User: The target is carbonic anhydrase, the enzyme that interconverts carbon dioxide and bicarbonate.

Target sequence: MKDAKFAVAVNCMDGRVQVPVINFLKEKYGVDYVDMITEPGPDKILAENRSSSAADSIRKRVEISITKHFSKLIAVVAHYDCAGNPVDREIHIKHLHAAVETVKSWGFDADVIGLWVDDKWQVHEVIGIR

Starting nanobody: DVQLVESGGGLVQAGGSLRLSCAASGFTFGDYPMYWGRQAPGKGREWVSGIEPSGSSTAYASSVKGRFTISRDNAKNTLYLQMNNLKPEDTALYYCARDDEDDYGPSFAYWGQGTQVTVSS

Folding the sequences together gives this model.
């Protein structure tokens, strides 16, 4: 399809959270596809290691989604039982807020949201567009 | 035999406007996203704007958003860049480009010779 709608998600590599995040973005934001960028515990990486090579690699892959696929939405994802960031929900949410601010600081022409995937693998938008 | 030929550049005073054109041939223009890039003296290439095949969605670098408008006419195989409120820092060689399916970065396999835009203060 030549004009398909894309979003980009910065998600954990954990296989349990791929499909839930894709379905949430397709259903709520009406996108056709989700470019999935994975790292173990990306909420922690972007919150605490924003100058790292991993953070720079995430930024470059987000840029590809924006420039090549015309994505207008960037979702940053944290989730229950994350091996790359083994902390409780409260700390994950703090990391997620910081990670969203890091992504906003990159200055892309796209909205940035924060998603939490709970222990039943349900997705919650805890940081919205407004 | 992909050919992209830019035109419409020139010398303009700050605050002024220019409209660039890119005539495309050698491929099915309406099937490809198209892009504008620029290269300022002594600097690397910079992505400026992109447009989907139908023209329904566009993207802009933050430095030009709100001032530049990309458009396309698929019946004429032509890409456009309307540049308003030009600044001296917009001075560059402007080129149009087509997507490069073999490179997942912002690099381009096909691009034109470019048209010079010079903005005087």
């Amino acid at each position: 399809m030549k004009d398909a709608k894309f979003a980009v998600a910065v998600n954990c590599m954990d296989g349990r959270v791929q499909v839930p995040v894709i379905n949430f973005l397709k259903e709520k934001y009406g996108v056709d596809y989700v470019d999935m960028i994975t790292e173990p515990g990306p909420d922690k990486i972007l919150a605490e290691n924003r100058s790292s090579s991993a953070a720079d690699s995430i930024r470059k892959r987000v840029e590809i989604s924006i420039t090549k696929h015309f994505s207008k939405l960037i979702a940053v994802v944290a989730h229950y039982d994350c091996a790359g960031n083994p902390v409780d929900r409260e700390i994950h949410i703090k990391h997620l807020h910081a990670a969203v601010e890091t992504v906003k600081s990159w200055g892309f022409d796209a909205d940035v949201i924060g998603l939490w995937v709970d222990d039943k693998w349900q997705v919650h938008e805890v940081i919205g567009i407004r | 035999d992909v050919q992209l030929v830019e035109s419409g550049g020139g010398l303009v005073q700050a605050g002024g406007s220019l409209r660039l054109s890119c005539a495309a041939s050698g491929f099915t223009f309406g099937d490809y996203p198209m892009y504008w890039g620029r290269q300022a003296p002594g600097k690397g290439r910079e992505w400026v704007s992109g447009i989907e095949p139908s023209g329904s969605s566009t993207a802009y670098a933050s430095s030009v958003k709100g001032r530049f408008t990309i458009s396309r006419d698929n019946a004429k195989n032509t890409l456009y860049l309307q540049m308003n409120n030009l600044k001296p820092e917009d001075t560059a060689l402007y080129y149009c480009a087509r997507d490069d399916e073999d490179d997942y970065g912002p690099s381009f396999a096909y691009w034109g010779q470019g048209t010079q835009v010079t903005v005087s203060s």

Where does the nanobody sit?

Expert: It covers the target's helical residues I64, I66, T67, K68 and H69, and loop residues K2, D3, F70, K72, G107 and D109. Numbering is sequential along each chain, with no antibody scheme. All structures and binding effects here are computed, and none has been checked experimentally.

User: The first trial makes the binder swaps A59V and E101I. Where does it land relative to the start?

Expert: Above it in predicted affinity, so it becomes the baseline. In CDR2, V59 rests against target F70 as alanine did, offering more nonpolar surface. CDR3 position 101 has no stable contact before or after. Binder Y35, W47 and Y60 gain hydrogen bonds to target T67, E63 and D109, respectively. Either swap could be responsible.

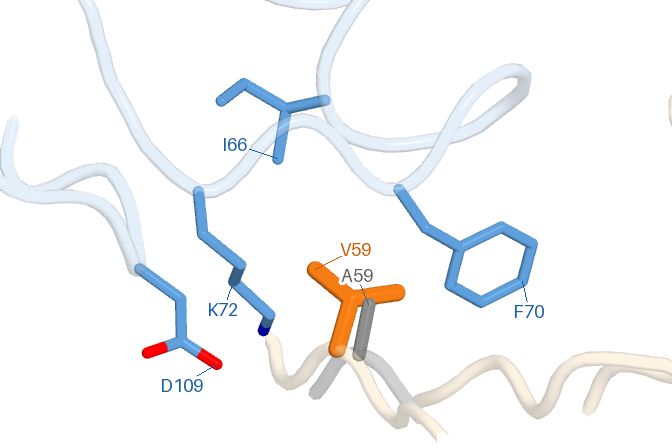
A59V near target I66, F70, K72 and D109, with the old side chain gray, the new one orange and target residues blue. Throughout, dashed lines are the polar contacts of just the one model drawn; a bond that most other predictions lack is treated as absent in the text.

User: Does a variant with P33L and I101D hold on more tightly?

Expert: Seemingly not; its predicted grip loosens. In CDR1, L33 keeps proline's contact with target F70, but binder Y35 loses its own, perhaps displaced by the larger leucine. Position 101 still makes no lasting contact.

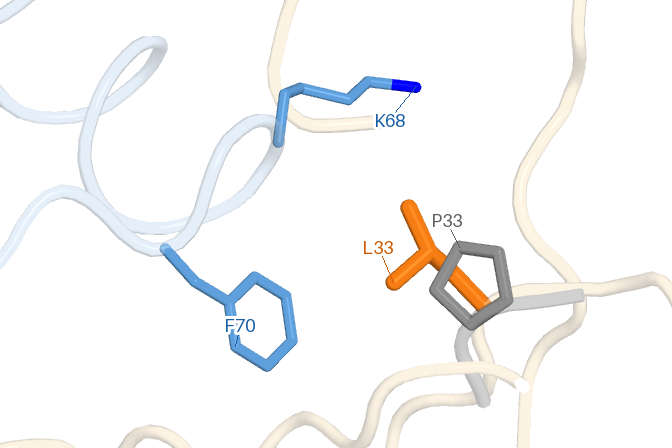
P33L beside target K68 and F70.

User: Is the effect of P33L with Y35H positive, negative or null?

Expert: Strongly negative, by prediction. In the baseline, both CDR1 residues touch target F70, and Y35 hydrogen-bonds to the backbone of target T67. The variant cannot be placed reliably, so disruption of that patch is only an inference.

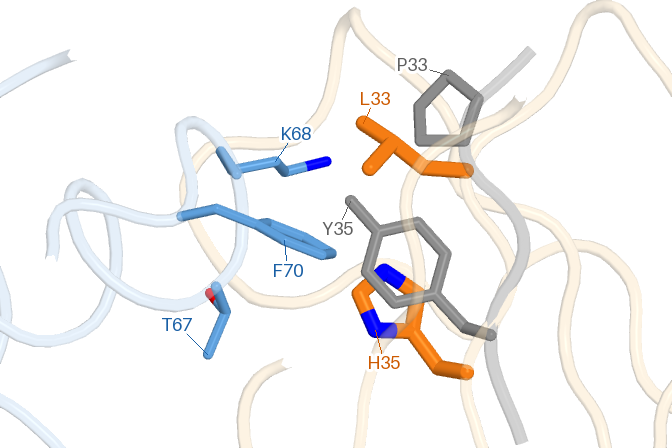
Y35H and P33L with target T67, K68 and F70.

User: How does a trial of P53S, D99I and F108D compare with the baseline?

Expert: It is predicted to outperform it, and all three swaps carry forward. In CDR2, proline only grazed target D3, whereas S53 hydrogen-bonds to it through both backbone and side chain and leans on target K2. Two previously idle CDR3 positions engage: I99 lies against target F70, and D108 forms a salt bridge with target K68. Binder Y104 also reaches target H69, although binder Y35 loses its contacts and W47 its hydrogen bond. Each swap suits its partner chemically, but none is isolated.

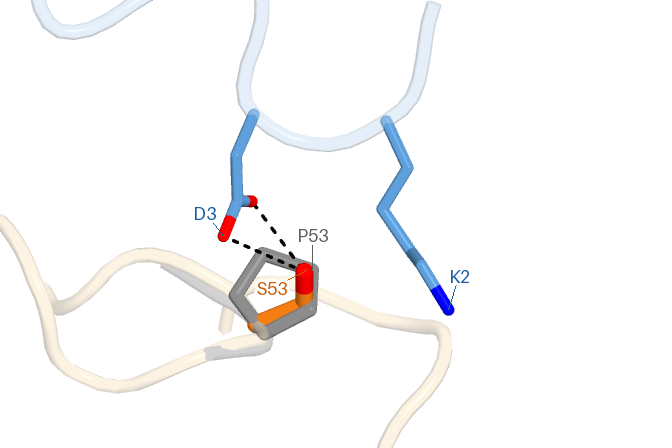
P53S beside target K2 and D3.

User: Imagine changing the baseline only by E52R and S56P. How would affinity compare?

Expert: Predicted affinity is lower. In CDR2, R52 replaces a like-charge pairing with a salt bridge to target D3 and adds hydrogen bonds to the target's backbone. However, P56 gives up serine's faint touch on D3, binder S54 loses its backbone bond there, and binder S53 leaves target K2. Arginine's bulk or proline's rigidity may distort the loop.

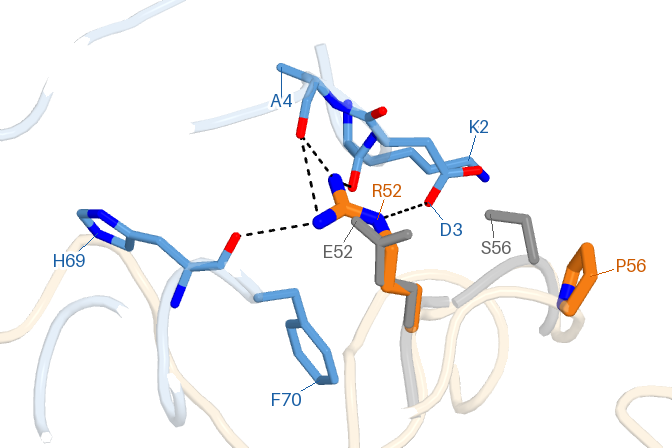
E52R and S56P with target K2, D3, A4, H69 and F70.

User: Give me a call on E52N with A109R: keep, cut or indifferent?

Expert: Keep; modelled binding improves, making this the baseline. N52 still nestles against target D3 and F70, but without a negative charge beside the aspartate. Relieved repulsion is a plausible reason, though binder R109 in CDR3, which has no stable contact, could contribute indirectly.

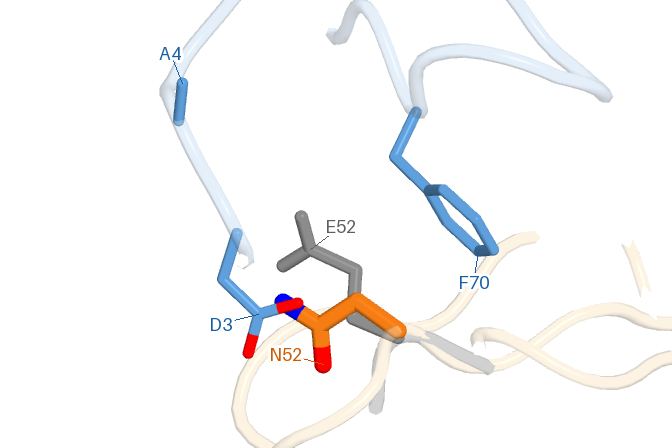
E52N beside target D3, A4 and F70.

User: Where does G30Y with G50N land?

Expert: Far below the baseline in predicted affinity. CDR1 position 30 only brushes target K2 either way. In CDR2, glycine skimmed target F70, while N50 presses on it and bonds to the backbone of target T67. Meanwhile, binder I99 loses target F70 and binder Y60 loses target D109, so filling this space may push other contacts apart.

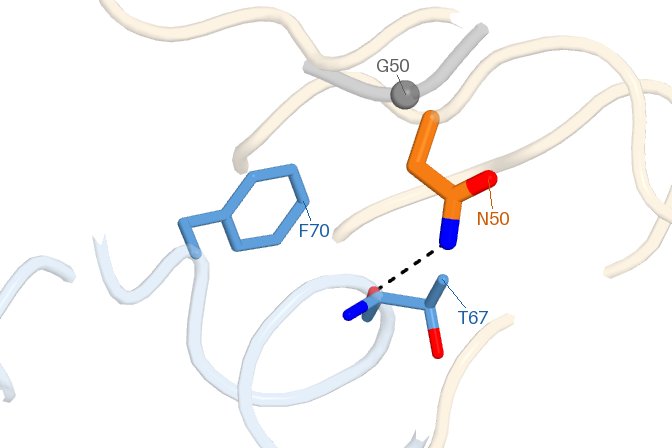
G50N beside target T67 and F70.

User: Do D31E, S53D and Y104R tighten the hold?

Expert: Seemingly not; the modelled grip loosens greatly. In CDR1, E31 loses aspartate's salt bridge to target K2. D53 loses serine's hydrogen bonds to target D3 and probably repels it. In CDR3, R104 gives up tyrosine's packing against target I64 and its hydrogen bond to target H69.

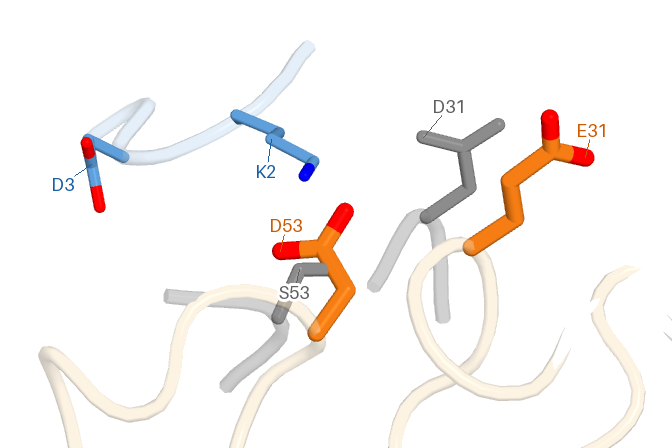
S53D and D31E with target K2 and D3.

User: Is the effect of V59A, D103E and R109L positive, negative or null?

Expert: Negative, as computed. Valine sat against target F70 and D109, which alanine scarcely reaches. In CDR3, E103 retains the backbone bond to target K68, and binder position 109 stays unengaged. Lost packing at 59 is the most visible explanation.

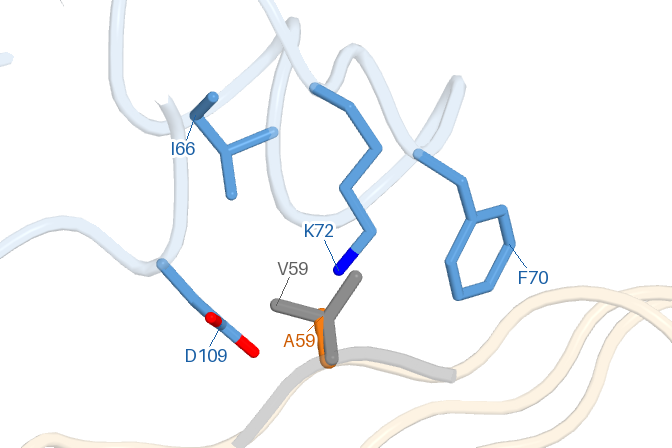
V59A near target I66, F70, K72 and D109.

User: How does a trial of V59A, D103E and D108L compare with the baseline?

Expert: It falls far short in predicted affinity, with no dependable bound arrangement. Leucine cannot form D108's salt bridge to target K68. The previous trial shares the other two swaps and suffers less, which suggests that the bridge matters, although the variants also differ at binder position 109.

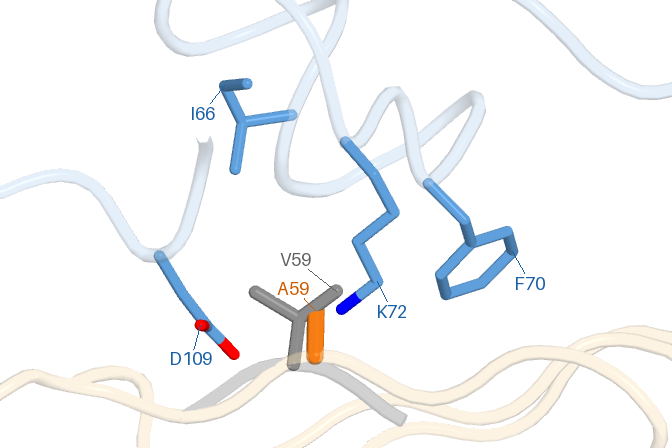
V59A with target I66, F70, K72 and D109.

User: Suppose only P33G and Y104G are changed. What happens to affinity?

Expert: It is expected to be lower. G33 loses proline's contact with target F70, while G104 hardly reaches target I64 and loses the bond to target H69. The backbone bond to target K68 shifts from binder D103 to G105. Removing both rings probably costs packing and loosens the loops.

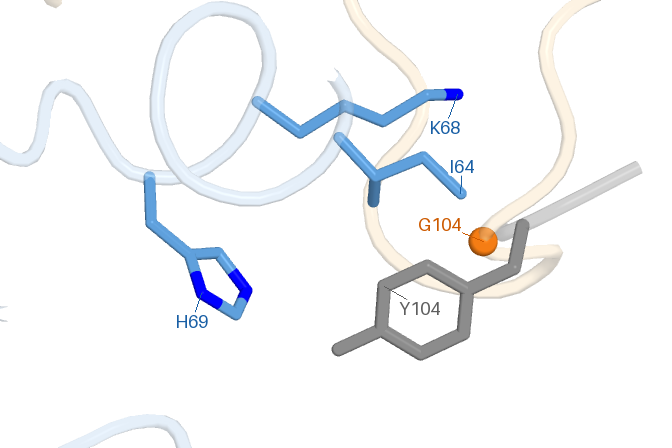
Y104G near target I64, K68 and H69.

User: Keep, cut or indifferent on N52M with S54Y?

Expert: Cut; predicted binding worsens. M52 retains contact with target D3 and F70. Y54 spreads over target M1, K2 and D3 but lacks serine's side-chain bond to D3. Despite some gains nearby, binder D31 loses its salt bridge and binder S53 its side-chain hydrogen bond. Extra surface seems a poor trade for these polar contacts.

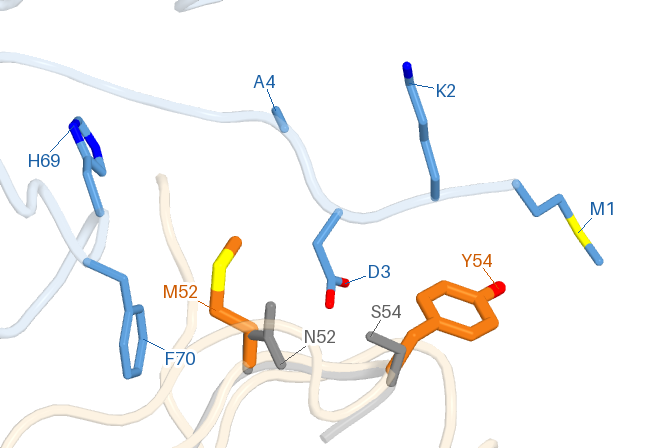
S54Y and N52M with target M1, K2, D3 and F70.

User: Where do S53W, V59Y and I99S land?

Expert: Far below the baseline, by prediction. No trustworthy complex emerges, so the new contacts are unknown. Large aromatics may not fit where S53 meets target D3 and V59 meets target F70, and serine lacks I99's nonpolar reach toward target K68 and F70.

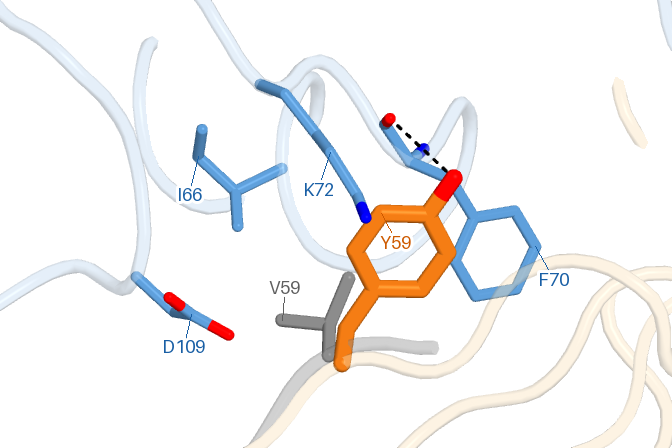
V59Y near target I66, F70, K72 and D109.

User: Does N52K with Y104Q hold on more tightly?

Expert: Seemingly not; its computed grip weakens. K52 bonds to the backbone of target A4 but no longer lies against target D3, and binder S53 loses its hydrogen bonds there. Q104 only skims target I64 and H69, which tyrosine engaged. An opposite charge nearby does not guarantee a salt bridge.

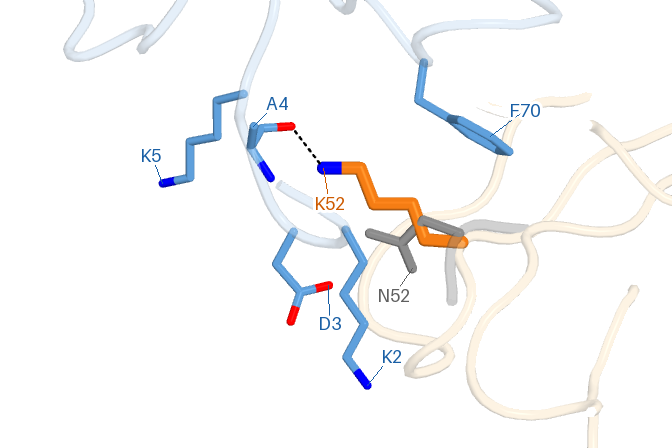
N52K near target K2, D3, A4, K5 and F70.

User: Is D31Y with S53N positive, negative or null?

Expert: Sharply negative in the predictions. Y31 forfeits the salt bridge to target K2, and N53 loses serine's bonds to target D3. Binder N52 and S54 also lose contacts with D3. Asparagine can hydrogen-bond, but may be too large for this turn.

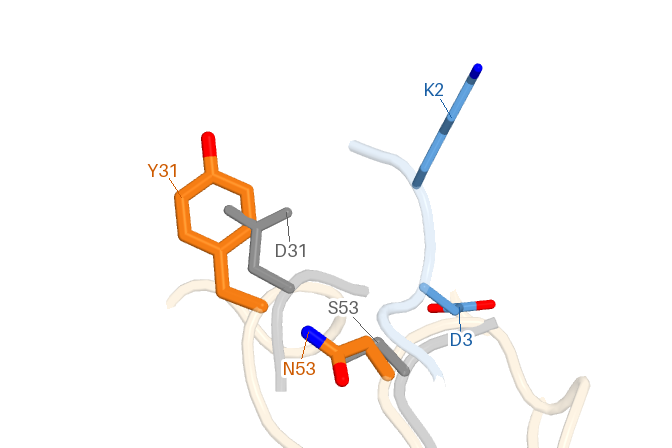
S53N and D31Y with target K2 and D3.

User: How do N52E, S53P and R109A compare with the baseline?

Expert: They fall far short in modelled affinity. E52 restores the like charge beside target D3, P53 cannot donate serine's hydrogen bonds, and binder position 109 remains unengaged. This loss exceeds the earlier gain from E52N and A109R, suggesting that S53 matters in itself.

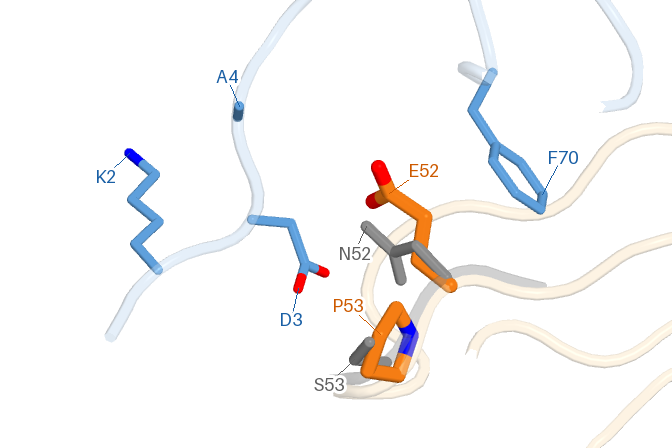
N52E and S53P with target K2, D3, A4 and F70.

User: Imagine only T58S and D103N. How would affinity compare?

Expert: It is predicted to be roughly unchanged, so the baseline stays. In CDR2, S58 keeps the hydrogen bond to target K72, and in CDR3, N103 keeps the one to target K68. Both use the binder's backbone, which probably explains why similar side chains are tolerated.

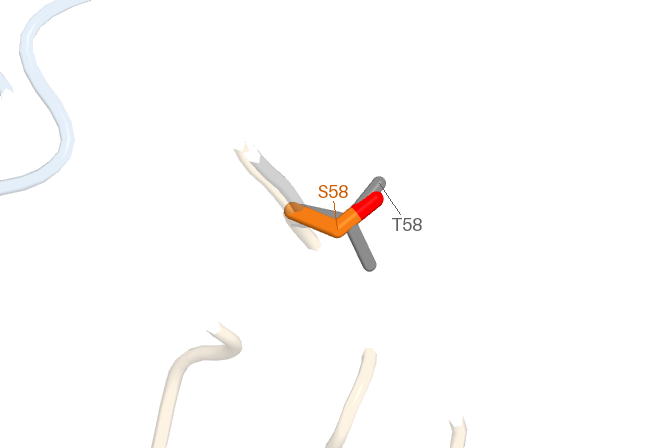
T58S, with no target residue close enough to be drawn.

User: Which design comes out best overall?

Expert: The one carrying E52N, P53S, A59V, D99I, E101I, F108D and A109R. It is predicted to bind far better than the start, with a confidently modelled interface in which I101 now touches target H69.

Final sequence: DVQLVESGGGLVQAGGSLRLSCAASGFTFGDYPMYWGRQAPGKGREWVSGINSSGSSTVYASSVKGRFTISRDNAKNTLYLQMNNLKPEDTALYYCARIDIDDYGPSDRYWGQGTQVTVSS

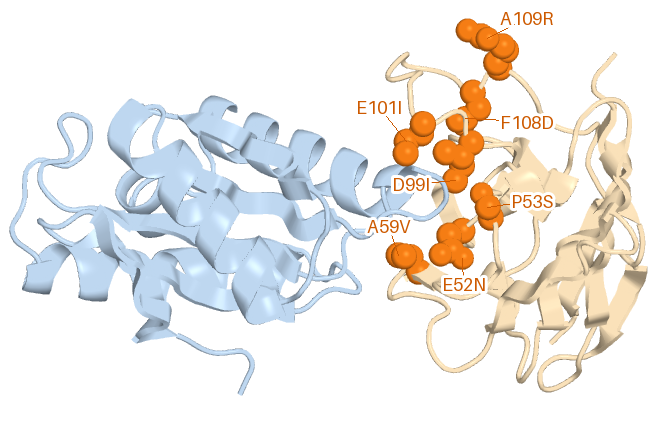
The whole final complex, with the target pale blue, the binder pale orange and side chains that differ from the start as orange spheres.

User: What does this target want from a binder?

Expert: The predictions favor compact nonpolar side chains around target F70, supplied by binder P33, V59 and I99. At target D3, they favor small, neutral polar residues: binder N52 alongside the hydrogen-bonding S53 and S54. Complementary charges flank these patches, with binder D31, D108 and K65 pairing with target K2, K68 and D109, respectively. Binder Y104 offers a ring for target I64 and a hydrogen bond for target H69.

Because the swaps come in groups, individual blame is uncertain. Still, the predictions favor avoiding acidic or bulky residues beside target D3, keeping binder G50 small, neither shrinking nor greatly enlarging binder V59, and preserving the salt bridges to the target's lysines.